Engineer: The target is a PadR N-terminal domain-containing transcription regulator from Gammaproteobacteria: MSDTEPHLKKFQKELSTGTVSLVLLAVLAQSGEPLYGYQIAKRLEQTGDPLLGGKQSALYPVLRNLSAAGLADSHVEPSVSGPPRRYYRITPLGRRVLAEWRTSWDTTRQSVDAVLEGQLR

The starting design is an 88-residue minibinder: SNLTLEYVFSTAPTGDKSSDEREEEAKDKLYDIADSADLSSDSRQLIKDFLNFLADQDSGRYTFDAGNARVFTGFENGEMTLRITYLN

The predicted pose of the binder on its target:
Amino acid sequence: MSDTEPHLKKFQKELSTGTVSLVLLAVLAQSGEPLYGYQIAKRLEQTGDPLLGGKQSALYPVLRNLSAAGLADSHVEPSVSGPPRRYYRITPLGRRVLAEWRTSWDTTRQSVDAVLEGQLR
Amino acid sequence: SNLTLEYVFSTAPTGDKSSDEREEEAKDKLYDIADSADLSSDSRQLIKDFLNFLADQDSGRYTFDAGNARVFTGFENGEMTLRITYLN
Repeated sequence: MSDTEPHLKKFQKELSTGTVSLVLLAVLAQSGEPLYGYQIAKRLEQTGDPLLGGKQSALYPVLRNLSAAGLADSHVEPSVSGPPRRYYRITPLGRRVLAEWRTSWDTTRQSVDAVLEGQLR
Repeated sequence: SNLTLEYVFSTAPTGDKSSDEREEEAKDKLYDIADSADLSSDSRQLIKDFLNFLADQDSGRYTFDAGNARVFTGFENGEMTLRITYLN
């Protein structure tokens, strides 16, 4: 284990705290249908980014927060041979907020990149 | 006589961990226990599916059959529980 690995893990956790909400809301917005946790996790895996550390269960607190804020809503469907499934979908407010978050992210990304490249704004 | 194994993990927050982090740890521990159960892979997966649903709902109690076992799983009062009763 390298002496830098704990610092990288801490940085990654701090970075993910805000960005996973953006990514989850975007995944819901790109879908034409409601998604349940497994489907959302599979779409996140396709990005190749370990935003959730590969754990499906880590997304549930974020989804609950998005729902509590009115940016997503959900419904539960029964299953014949297993537990019910909670499906999530983006709300109209969620779509408007996502657009604002994308703009904010673009500004933040450009500002951070400018500093890293030795360019100040 | 039936063999009953019960596992209980607290999700109460600590100075270092939030309740959400404790919930994640409890679910991961119960997931590993379910994977080690003396049951078919389908039965073990069914247990894991219910654990995922409990984590998603942040509460609940379910009893179901998984192969030759009666399984209880619950999340209430700051505790996650898995109880497996092997029926003979």

Where is the site?

Analyst: It spans the target's helical residues K13, G37, Q56, S57, A58, Y60, P61, R64 and N65, strand residues V76, R86 and Y88, and loop residues K55 and S81 to P84. All structures and outcomes here are computed, not measured. The start, our first working design, has no reliable placement on the target.

Engineer: What do E24Q in the binder's first helix and F53I in its second do?

Analyst: The pair ranks lower and is dropped. Neither version has a dependable pose, so contacts cannot explain why.

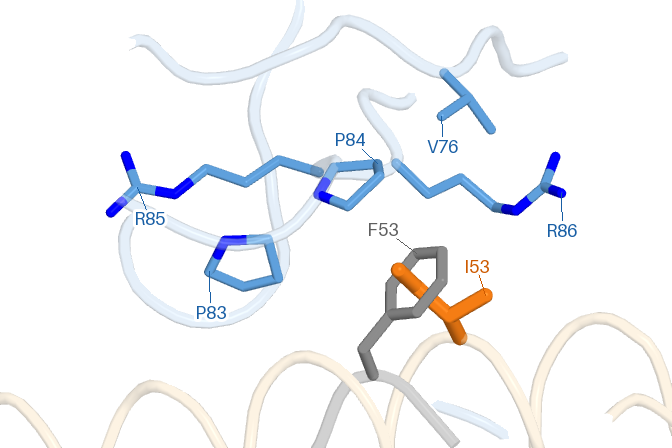
Binder mutation F53I, old side chain gray and new orange, with target V76 and P83 to R86 in blue. The close-ups each come from a single predicted structure, whose polar contacts are dashed; only those that persist from model to model count as bonds in the text.

Engineer: And L46A with N52Q, both in the second helix?

Analyst: They are expected to hurt, so the start stays. The placement remains too uncertain to suggest a cause.

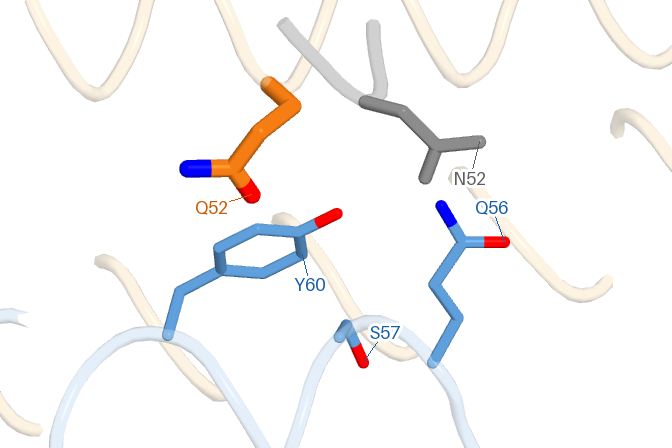
Binder mutation N52Q with target Q56, S57 and Y60.

Engineer: What about F50W and D56E in that helix?

Analyst: Computed binding goes up sharply, and this becomes the working design. A credible pose appears, with binder W50 against the target's G82, P83 and P84. Binder E56 lies against target Y60, R86 and Y88, hydrogen bonding to Y88 and making a backbone hydrogen bond with R64. A broader ring may suit the proline loop, and a longer acid may reach Y88 better, but their contributions cannot be separated.

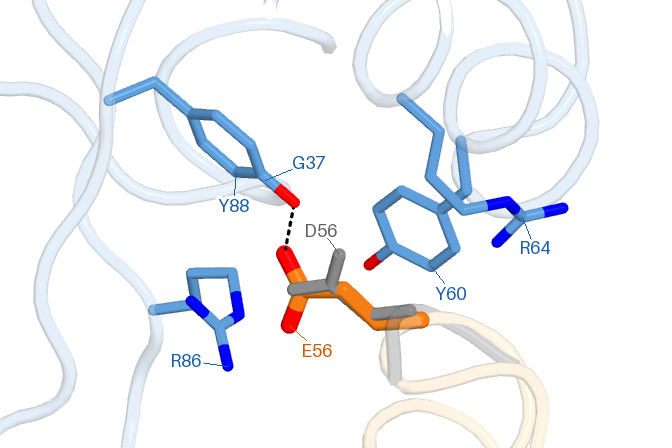
Binder mutation D56E with target Y60, R64, R86 and Y88.

Engineer: How does K27L in the first helix fare?

Analyst: It ranks far higher and is carried forward. The lysine touched and hydrogen bonded to target S57; leucine rests against both S57 and Y60, probably giving that aromatic ring a better nonpolar partner. Binder D20 and D28 gain hydrogen bonds to target N65 and S57, respectively, and binder E24 replaces E21 in a salt bridge to target K13. Binder E56 and D58 lose their contacts with target R64, so the benefit may reflect a wider adjustment too.

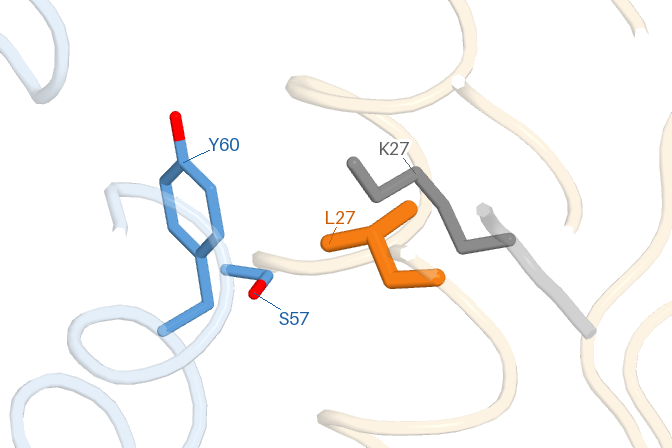
Binder mutation K27L with target S57 and Y60.

Engineer: What happens with E24D, also in the first helix?

Analyst: Computed binding goes down, and E24 stays. The glutamate formed a salt bridge with target K13 and lay against S57 and A58. Aspartate instead pairs with target K55 and hydrogen bonds to S57, while binder L27 loses target Y60 and binder D20 and D28 lose their hydrogen bonds. The shorter acid seems to shift the helix into a poorer fit.

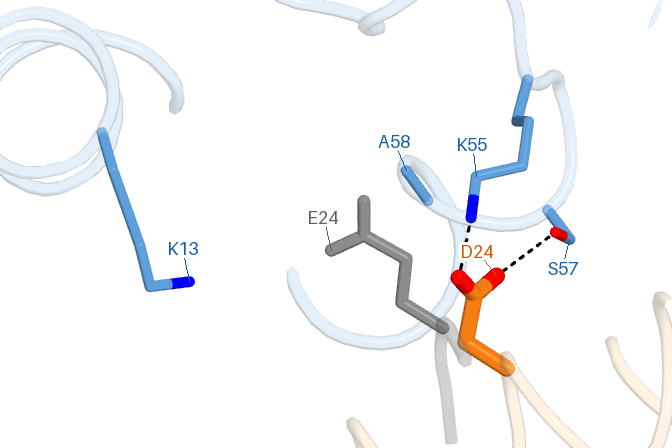
Binder mutation E24D with target K13, K55, S57 and A58.

Engineer: Suppose D20P and E56Y come with F75W, in the third strand?

Analyst: That set is predicted to be very harmful and is not kept. Binder P20 still touches target P61 but lacks the hydrogen bond to N65. Binder Y56 hydrogen bonds to target S67 instead of Y88 and leaves Y60. Binder W75 only grazes target R64, where phenylalanine rested. Any of these could contribute.

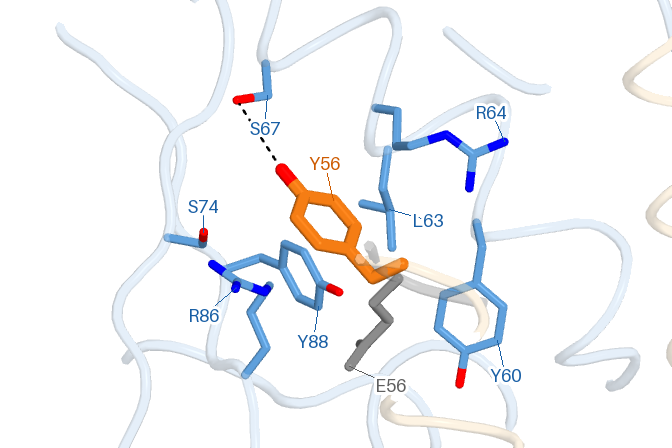
Binder mutation E56Y with target Y60, L63, R64, S67, R86 and Y88.

Engineer: And F53I on its own?

Analyst: It ranks far below the working design. Phenylalanine covered target V76, P83 and P84, whereas isoleucine reaches only P83. Binder W50 also loses target G82, and new salt bridges to target R64 do not rescue the design. The flat ring probably spans the strand and loop in a way a smaller, branched side chain cannot.

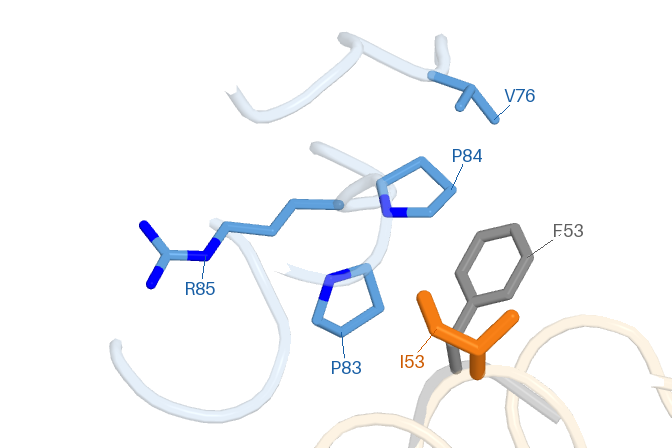
Binder mutation F53I with target V76, P83, P84 and R85.

Engineer: What does D28E do in the first helix?

Analyst: It is predicted to be harmless but no better, so D28 stays. Glutamate keeps the hydrogen bond to target S57 and gives up the salt bridge to K55, while target K13 switches from binder E24 to E21. Those particular charge pairings appear dispensable.

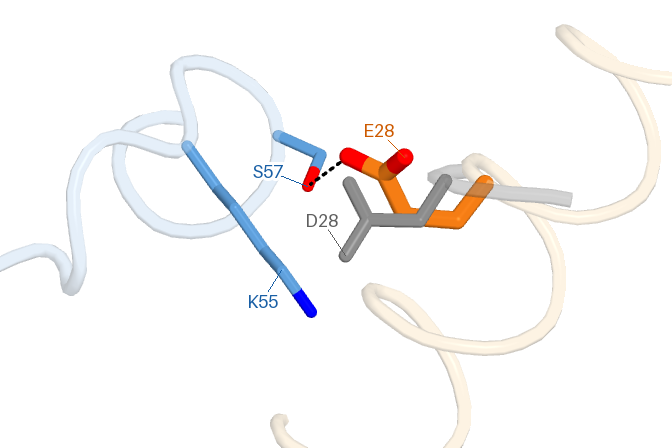
Binder mutation D28E with target K55 and S57.

Engineer: And D49N in the second helix?

Analyst: Computed binding is essentially level, and the working design stands. Acid and amide both lie against target P83, which suggests this contact does not need a charge.

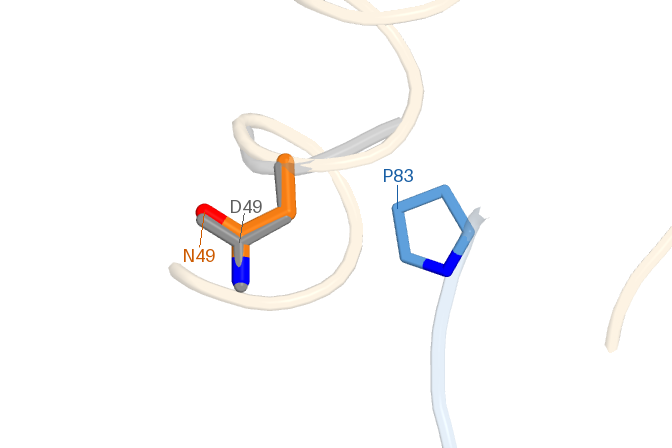
Binder mutation D49N with target P83.

Engineer: How about F53L together with E56D?

Analyst: They are expected to hurt badly and are set aside. Binder L53 keeps target P83 and P84 but loses V76, as isoleucine did. Binder D56 retains the glutamate's partners and adds a salt bridge to target R86, while binder Q57 loses its hydrogen bond to that arginine. The missing ring is a plausible cause, though this trial isolates neither mutation.

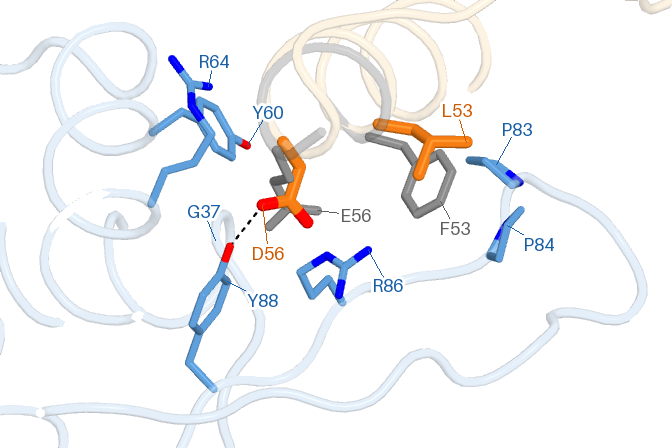
Binder mutations E56D and F53L with target Y60, P83, P84, R86 and Y88.

Engineer: What about E56M alone?

Analyst: Computed binding goes down steeply, so E56 remains. Methionine still meets target Y60, R86 and Y88 and adds L63, but the hydrogen bond to Y88 disappears. Beside a tyrosine hydroxyl and an arginine, extra nonpolar contact seems a poor exchange for a carboxylate.

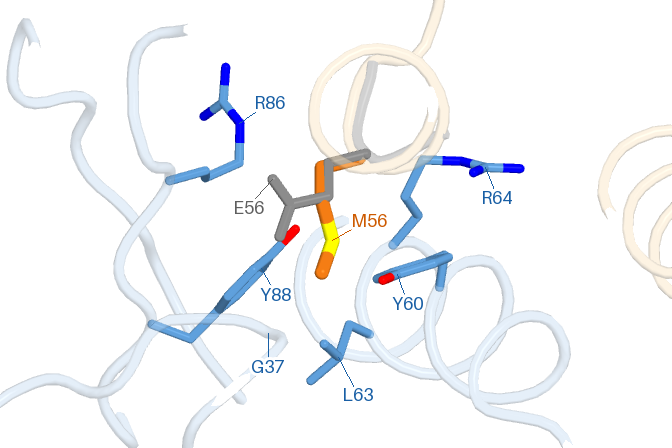
Binder mutation E56M with target Y60, L63, R86 and Y88.

Engineer: What comes of E23Q in the first helix with Q57Y in a loop?

Analyst: The pair ranks far lower and is dropped. At binder position 23, a salt bridge to target R64 becomes a hydrogen bond. Binder Y57 preserves the hydrogen bond to target R86 and leans against it, but neighbouring E56 loses its bond to target Y88. Either the lost charge or the disturbed neighbour could matter.

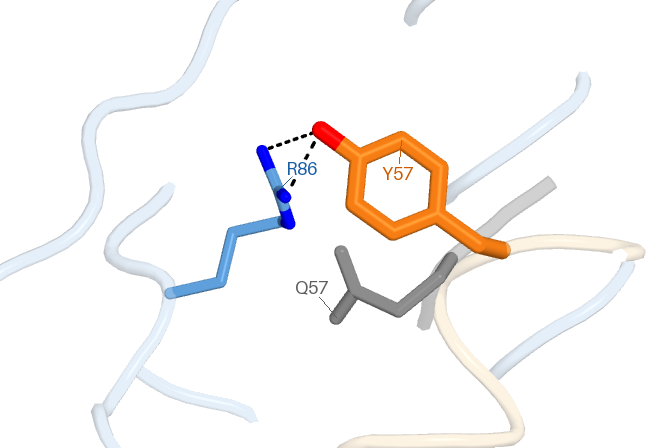
Binder mutation Q57Y with target R86.

Engineer: And E56L?

Analyst: It is predicted to be harmful, though less so than methionine, and is not kept. Leucine likewise touches target Y60, L63, R86 and Y88 without hydrogen bonding to Y88. No other contacts change, which strengthens the inference that the glutamate's polar end matters.

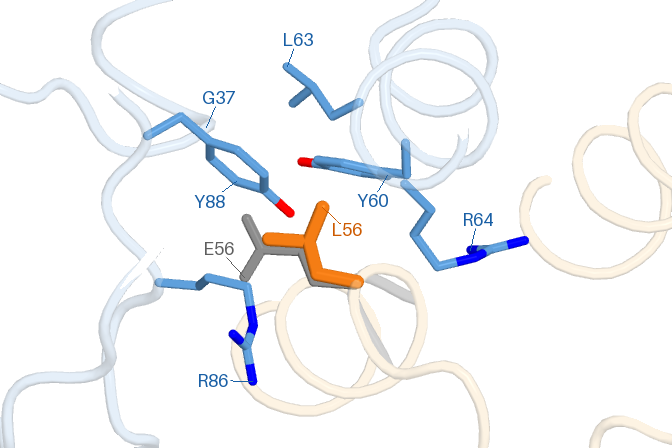
Binder mutation E56L with target Y60, L63, R86 and Y88.

Engineer: How do E21L and A55I, one in each helix, compare?

Analyst: Together they rank lower than the working design. Binder E21 touched target K13, while leucine finds no lasting partner. Binder I55 repeats alanine's contact with target Y60 and its backbone hydrogen bond to R64. The added nonpolar bulk seems to gain little, although the cost cannot be assigned to either mutation.

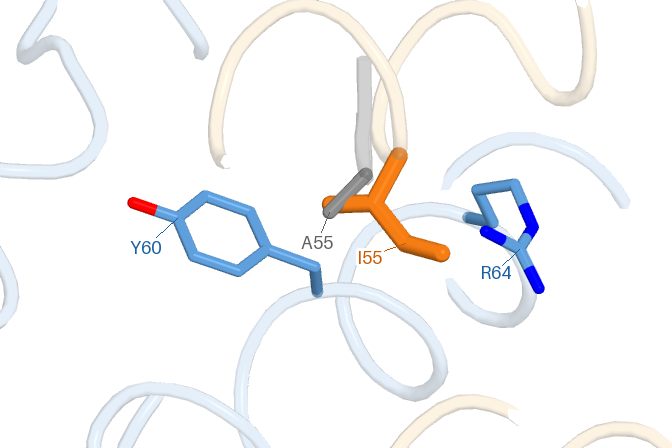
Binder mutation A55I with target Y60 and R64.

Engineer: What if E21M, D28T and F53I are combined?

Analyst: Computed binding goes far down, and none is retained. The binder can no longer be placed with confidence, so its former contacts with target K13, K55, S57, V76 and the proline loop cannot be traced. F53I was very harmful alone and may account for much of this.

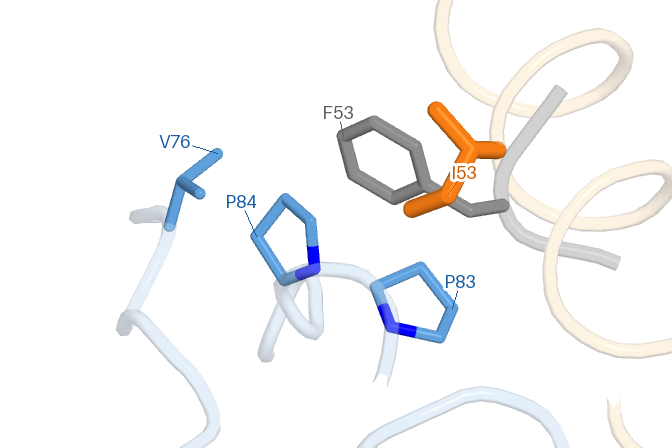
Binder mutation F53I with target V76, P83 and P84.

Engineer: And E24V and E25K in the first helix, with F75K in the third strand?

Analyst: The combination is predicted to be helpful and becomes the working design. Binder V24 gives up the salt bridge to target K13, keeps S57 and A58, and adds P61. Binder E21 now pairs with target K13, binder D20 pairs with target R64, and binder N52 hydrogen bonds to target Y60. Binder position 25 has no stable contact before or after, and K75 replaces a ring against target R64 with a nearby positive charge, normally unfavorable. Valine's nonpolar fit may outweigh that, but no mutation here is isolated.

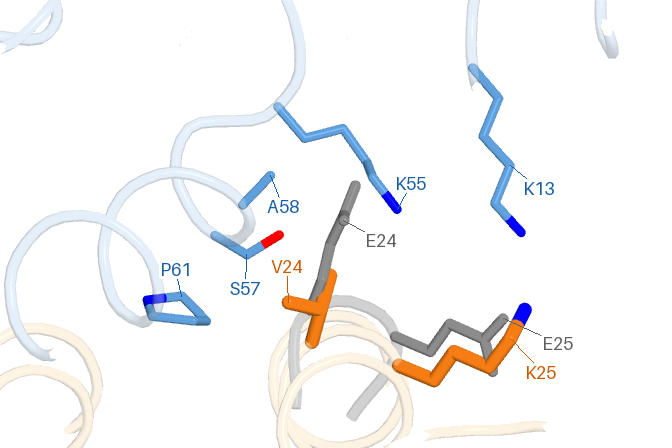
Binder mutations E24V and E25K with target K13, S57, A58 and P61.

Engineer: What about L27N and F53V, with D58Y in a loop?

Analyst: They are expected to hurt greatly, so the working design is unchanged. Binder N27 loses target Y60 and only brushes S57, while binder V53 keeps target P83 but loses V76 and P84. Binder Y58 makes fuller contact with target R64 than aspartate did, apparently too little to offset the lost packing and the hydrogen bonds lost by binder N52 and Q57.

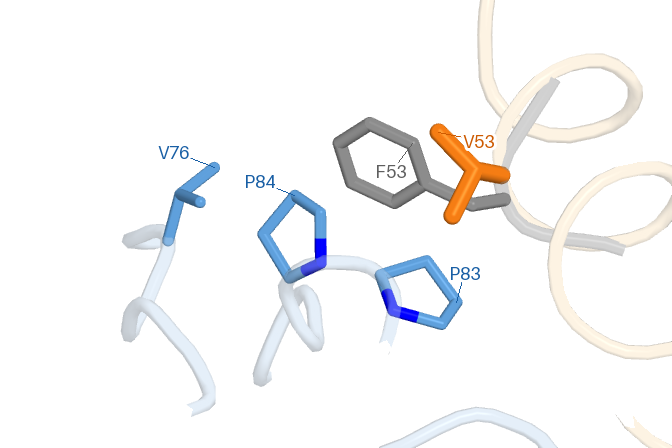
Binder mutation F53V with target V76, P83 and P84.

Engineer: Which design is best overall?

Analyst: The one carrying E24V, E25K, K27L, F50W, D56E and F75K. It ranks far above the start and has a confidently predicted interface: SNLTLEYVFSTAPTGDKSSDEREVKALDKLYDIADSADLSSDSRQLIKDWLNFLAEQDSGRYTFDAGNARVFTGKENGEMTLRITYLN

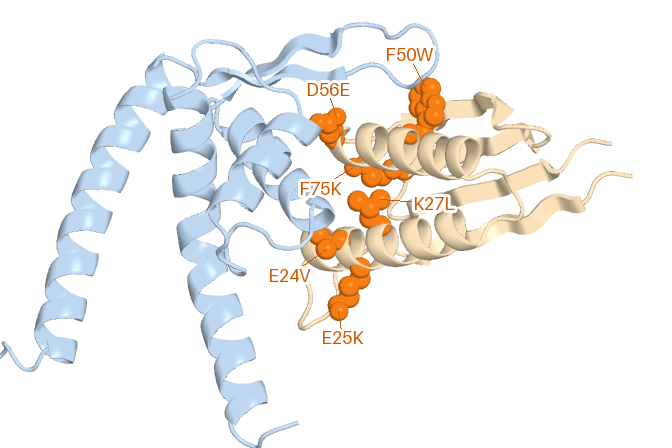
The final complex, target pale blue and binder pale orange, with side chains that differ from the start as orange spheres.

Engineer: What does this target want from a binder?

Analyst: The predictions favor two helices that combine close packing with well-placed acids. On the binder's second helix, they favor aromatic W50 and F53 over the target's P83 and P84, with F53 also reaching target V76, and a glutamate at 56 that hydrogen bonds to target Y88 beside R86. Binder N52 and A55 add contact with target Y60, and Q57 in the following loop bonds to target R86.

On the first helix, they favor nonpolar L27 against target S57 and Y60, and possibly a compact V24 against target A58 and P61. Around these, binder acids D20, E21, E23 and D28 meet the target's R64, K13 and K55. Support is firmest for binder L27, F53 and E56, each examined by single mutation; W50 and V24 arrive only with other changes.

The binder tolerates glutamate at 28 and asparagine at 49. The predictions disfavor aliphatic replacements for F53, nonpolar residues at 56, lysine at 27 and aspartate at 24, even when such changes bring contacts of their own.